A minibinder against a PTS EIIA type-2 domain

The starting design was a 63-residue minibinder that laid two helices across a PTS EIIA type-2 domain-containing protein from Leptotrichiaceae. All structures and binding changes described here were computed, not measured in the lab.

Target sequence: MLKDVLFDDTTLIDIDIKDKIDLFTKITKISKEKGYISDEQGVIEDFYAKEQNTETYLGTECAIPHARSSRILKNVIFFVRVKNSIKWSDEDNAKFIFAILAKENDVDKHIDMLMAVSKKVLDPKVLDVLRKSNSREEILDILCK

Starting binder: MLSEEEKKEIAERVAPELLDEFFEIAAENFSPETVKKFFKIFIKLLKLFYKIIENGEDDEDFI

The binder's first helix ran along the target from Asp108 to Pro124. Its second helix lay between that mostly helical stretch and the target loop spanning Thr54 to Thr60. Each candidate was made from the best design so far, the current lead, and compared with it.

The first candidate was Ile52Val, at a second-helix residue that touched the target's His110, Ile111 and Leu114. The binder ended up with about the same predicted binding, and the lead stayed. Valine lost Leu114 but kept the others, which apparently sufficed.

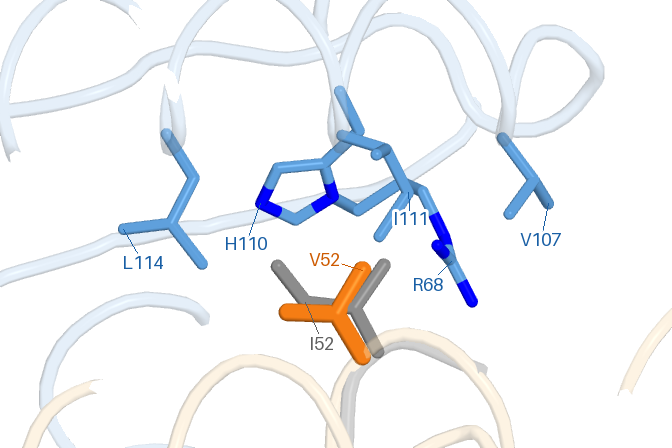
Ile52Val near target His110, Ile111 and Leu114, with the old side chain gray, the new one orange and target residues blue. Here and below, any dashes link polar atoms that lie close in one sampled model; a bond that most other predictions lack is treated as absent in the text.

Glu17Ser changed a first-helix glutamate that rested against target Met115 and formed a salt bridge with Lys119. This variant was predicted to bind far worse. It had no reliable placement on the target, perhaps because serine offers neither glutamate's charge nor its reach.

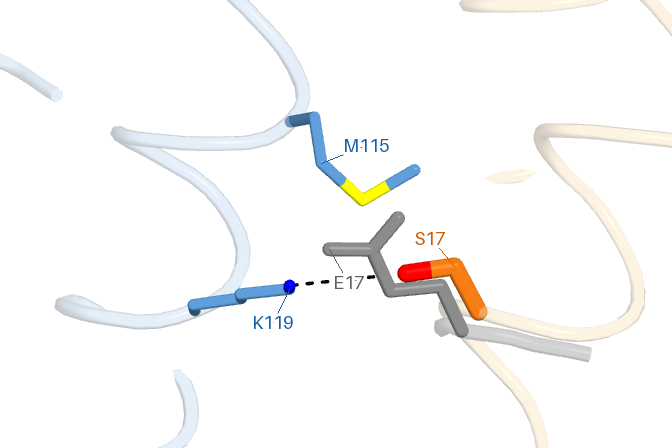
Glu17Ser beside target Met115 and Lys119.

Leu18Gln replaced the neighboring leucine, which lay against target Met115 and Leu122. Carrying it, the binder was expected to bind far worse than the current lead. Its pose became uncertain, plausibly because burying an amide between nonpolar side chains is costly.

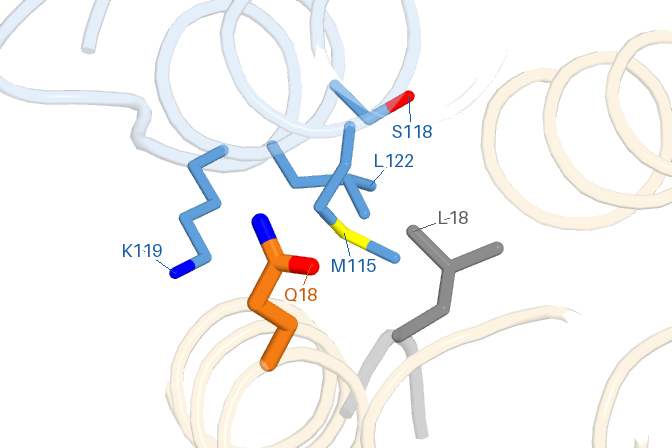
Leu18Gln, overlaid on the earlier pose, near target Met115 and Leu122.

Glu17Leu again changed the partner of target Met115 and Lys119. Predicted affinity decreased sharply, and no dependable pose emerged. Since neither a small polar residue nor a larger hydrophobic one could stand in, the salt bridge probably mattered.

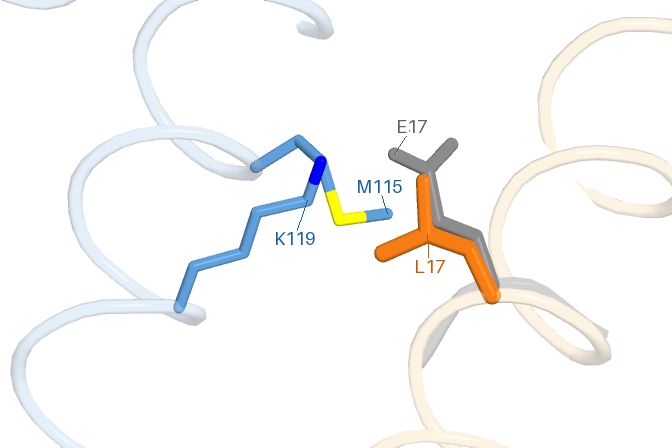
Glu17Leu, overlaid on the earlier pose, beside target Met115 and Lys119.

Phe49Leu replaced a second-helix ring that covered target Ile111, Leu114 and Met115. As for this mutation, the binder ended up with weaker predicted binding. Leucine missed Ile111, suggesting that it underfilled the patch. Elsewhere, binder Phe30 and Phe42 gained contacts, while Glu17 lost its packing against target Lys119 and Asn55 its hydrogen bond to target Arg68.

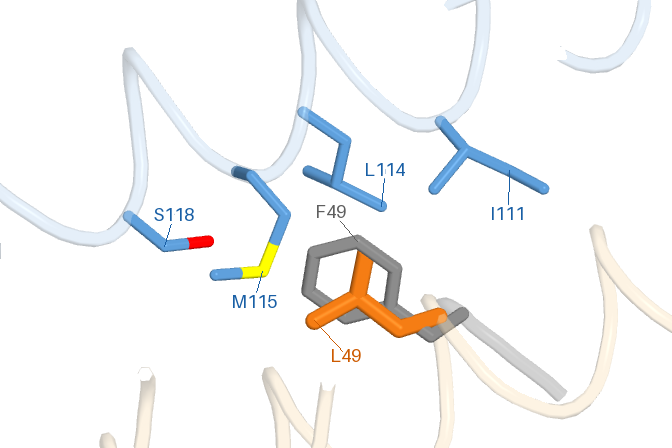
Phe49Leu facing target Ile111, Leu114 and Met115.

Leu48Gln altered a second-helix leucine that touched target Thr54 and Leu114. Here the prediction was better binding, and the candidate became the current lead. Glutamine kept Thr54, gave up Leu114, and hydrogen-bonded to the target's His66 and the backbone of its Glu55 and Ile64. An amide both donates and accepts hydrogen bonds, so it probably satisfied polar groups that leucine could not.

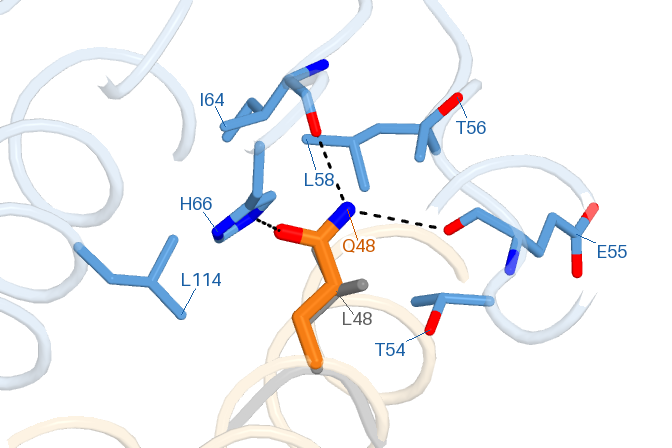
Leu48Gln among target Thr54, Glu55, Ile64 and His66.

Glu21Asp and Leu45Met came together. Binder Glu21, in the first helix, lay against target Lys119 and Leu122, while Leu45, in the second, met target Leu58, Ser118 and Leu122. Carrying both, the binder was predicted to bind far worse and could not be placed with confidence. Aspartate's shorter reach or methionine's different shape could have been responsible.

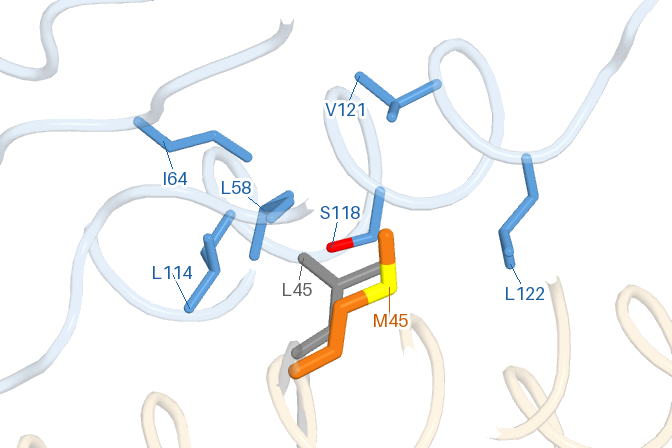
Leu45Met near target Leu58, Ser118 and Leu122.

Asn29Arg changed a residue in the loop between the binder's helices that had no persistent contact with the target. Computed affinity increased, and the mutation joined Leu48Gln in the current lead. Arginine made no lasting contact either, so the contacts did not explain the gain.

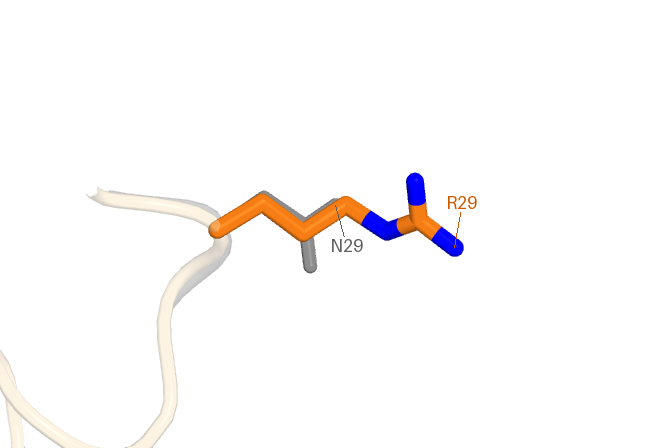
Asn29Arg, with no target residue close enough to draw.

Leu45Met and Phe49Trp changed the residues facing, respectively, target Leu58, Ser118 and Leu122, and target Ile111, Leu114 and Met115. The binder ended up with far weaker predicted binding and no trustworthy pose. Tryptophan may have crowded the interface, but methionine had now appeared in two unfavorable pairs, and neither mutation was tried alone.

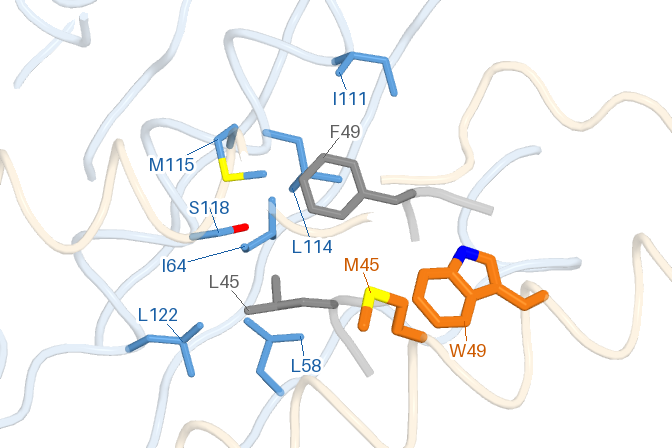
Leu45Met and Phe49Trp, overlaid on the earlier pose, near target Leu58, Leu114, Met115 and Leu122.

Phe49Leu was then made in the updated lead, where the ring still covered target Ile111, Leu114 and Met115. This time the variant was predicted to bind far worse. Leucine kept only Ile111, binder Glu21 left target Leu122, and binder Gln48 lost its hydrogen bond to target Ile64. In both backgrounds, leucine seemed too small to span the patch.

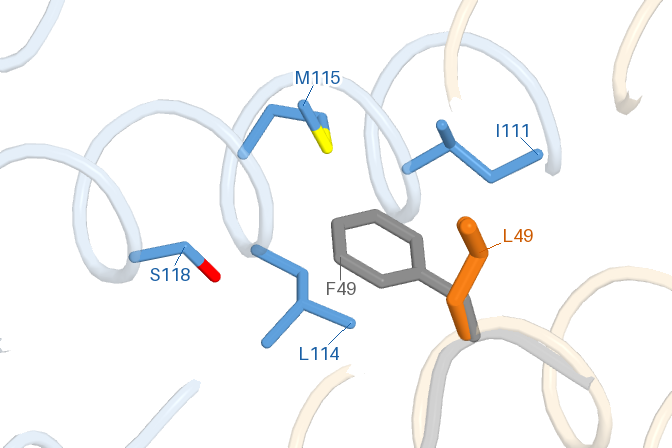
Phe49Leu beside target Ile111, Leu114, Met115 and Ser118.

Ile53Val shortened a second-helix residue that only grazed target Ile111. Carrying it, the binder was expected to bind worse than the current lead. Valine still grazed Ile111, and the backbone of binder Ile52 gained a hydrogen bond to target Arg68, leaving the decline unexplained by contacts. Valine's lower helix propensity may have contributed.

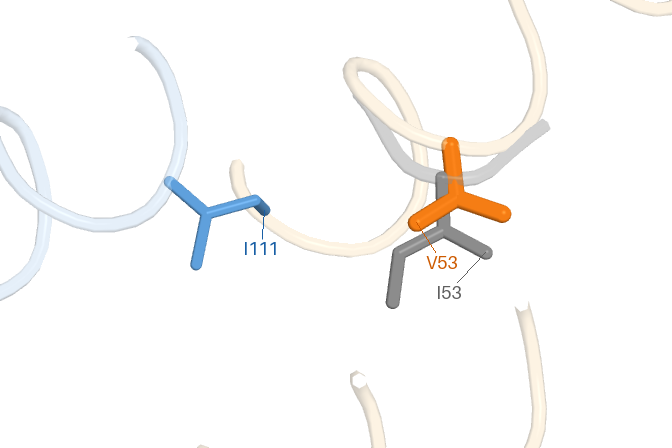
Ile53Val near target Ile111.

Phe30Tyr and Asn55Gly altered binder loop residues, the former resting on target Pro124 and the latter by then just brushing target Arg68. Predicted affinity increased, and both were carried forward. Tyrosine stayed on Pro124, while glycine had no regular partner. The added hydroxyl or a more flexible backbone after the second helix might have helped, but neither mutation could be credited separately.

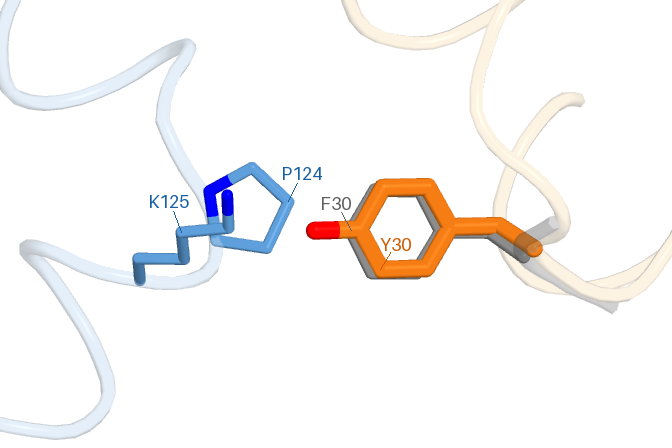
Phe30Tyr beside target Pro124 and Lys125.

Leu2Tyr and Leu45Ala changed a leucine near the binder's N-terminus, which touched target Val107, and the one facing target Leu58, Ser118 and Leu122. As for this pair, modelled binding ended up far worse, with no well-defined pose. Alanine may have left a cavity, although an effect of tyrosine could not be excluded.

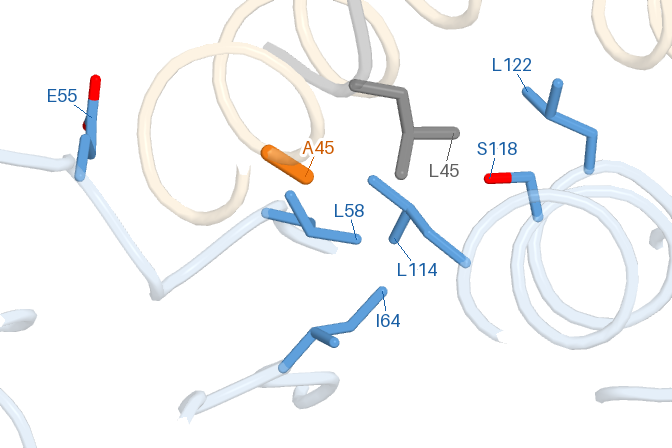
Leu45Ala, overlaid on the earlier pose, near target Leu58, Ser118 and Leu122.

Ile41Val trimmed a second-helix residue touching target Leu58, Gly59, Thr60 and Leu122. The variant was predicted to bind about the same and was not kept. Valine lost Gly59 and Thr60 but held the leucines, suggesting that those nonpolar contacts were the more useful ones.

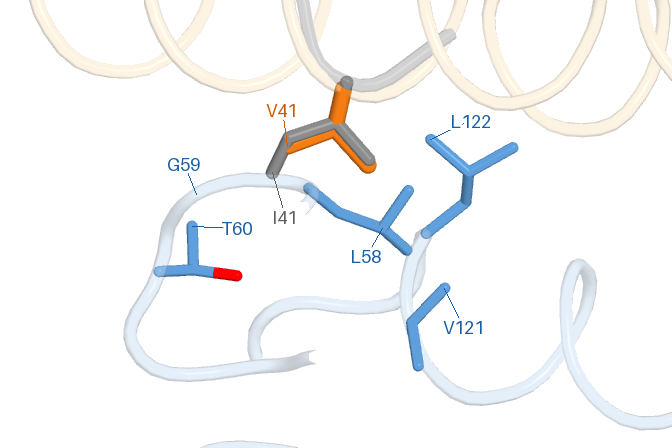
Ile41Val among target Leu58, Gly59, Thr60 and Leu122.

Ile25Leu moved the branch of a first-helix side chain that met target Leu122 and Pro124. Carrying it, the binder was expected to bind like the current lead, which stayed. Leucine kept Pro124, while both it and binder Glu21 lost target Leu122. This end of the helix apparently tolerated some repacking.

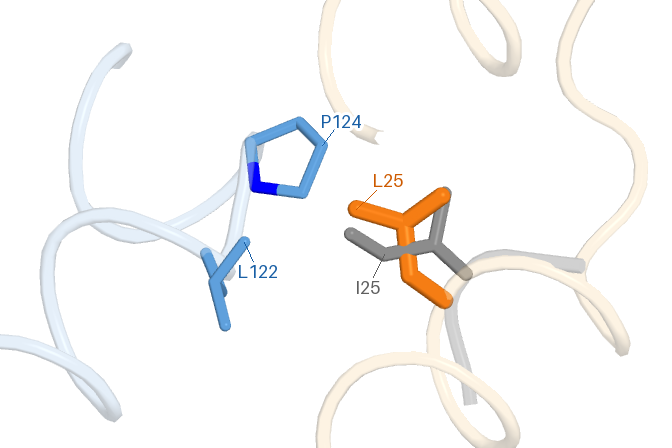
Ile25Leu beside target Leu122 and Pro124.

Ile10Phe and Glu21Asn both fell in the first helix, where the isoleucine touched target Ile111 and the glutamate target Lys119 and Leu122. Computed affinity decreased greatly. Phenylalanine found no consistent contact and asparagine kept only Lys119, although binder Lys44 gained a hydrogen bond to the backbone of target Leu58 and binder Ile53 settled against target Ile111. A poorly fitting ring, the loss of glutamate's length and charge, or both could explain the drop.

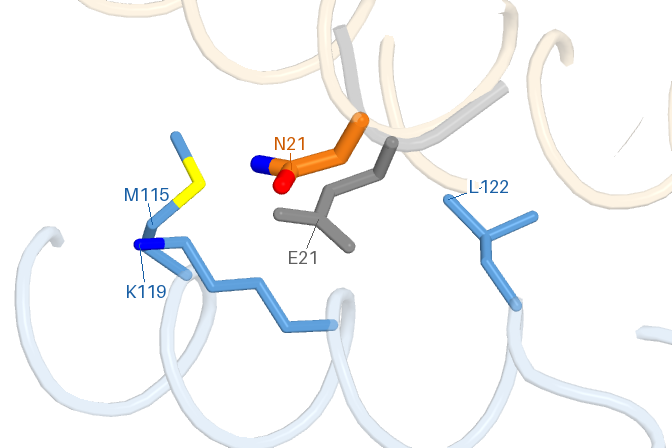
Glu21Asn near target Met115, Lys119 and Leu122.

Leu45Asn and Phe49Tyr added polar groups at the positions facing target Leu58, Ser118 and Leu122, and target Ile111, Leu114 and Met115. The prediction for this variant was far worse binding. It had no convincing placement, possibly because the amide, the hydroxyl or both lacked partners on this mostly nonpolar surface.

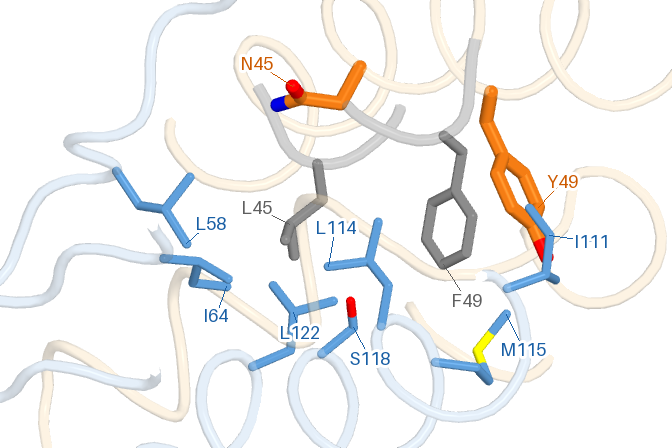
Leu45Asn and Phe49Tyr, overlaid on the earlier pose, near target Leu58, Ile111, Met115 and Leu122.

Leu45His changed only the leucine that met target Leu58, Ser118 and Leu122. The binder ended up with far weaker predicted binding and an uncertain pose. A flat, polar ring probably fitted poorly between the target's leucines. A need for leucine's shape and hydrophobicity would also fit all the paired mutations involving this position.

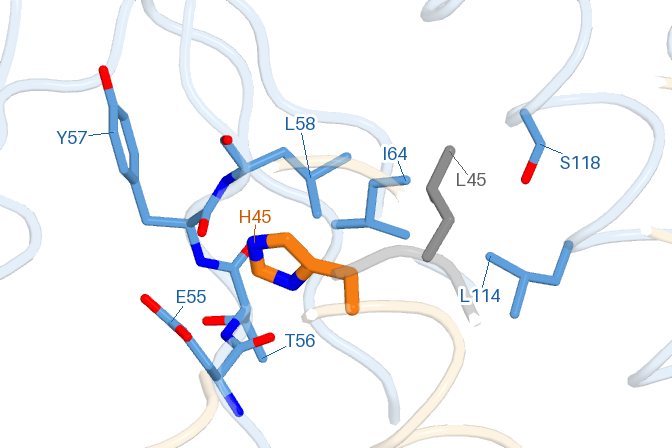
Leu45His, overlaid on the earlier pose, near target Leu58, Ile64, Leu114 and Ser118.

The best design overall carried Asn29Arg, Phe30Tyr, Leu48Gln and Asn55Gly, and was predicted to bind far better than the start.

Final binder: MLSEEEKKEIAERVAPELLDEFFEIAAERYSPETVKKFFKIFIKLLKQFYKIIEGGEDDEDFI

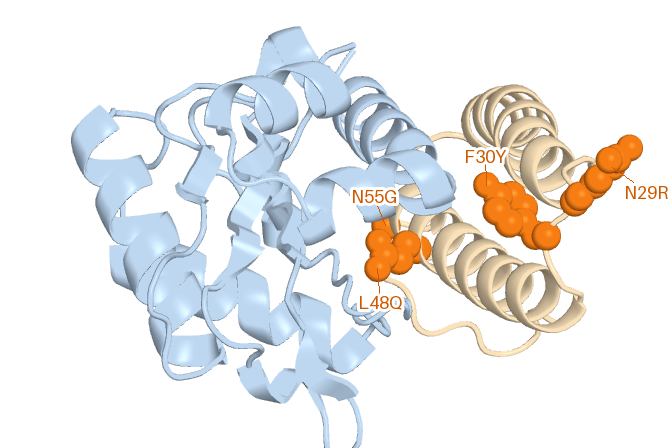
The final complex, with the target pale blue, the binder pale orange and the side chains that differ from the start as orange spheres.

Against this target, the predictions favored a closely fitted hydrophobic core: binder Leu18 on target Met115 and Leu122, binder Leu45 between target Leu58 and Leu122, and binder Phe49 across target Ile111, Leu114 and Met115. Beside that core they favored polar residues with definite partners, namely binder Glu17 for target Lys119, and binder Gln48 for target His66 and the nearby backbone. In the binder's loops they preferred Arg29, and Tyr30 together with Gly55, for unclear reasons.

Similar nonpolar side chains were tolerated at binder positions 25, 41 and 52, whereas isoleucine was preferred to valine at 53. The predictions argued against removing the charge at binder position 17, shrinking the side chain at 49, or placing polar residues at 18 or 45.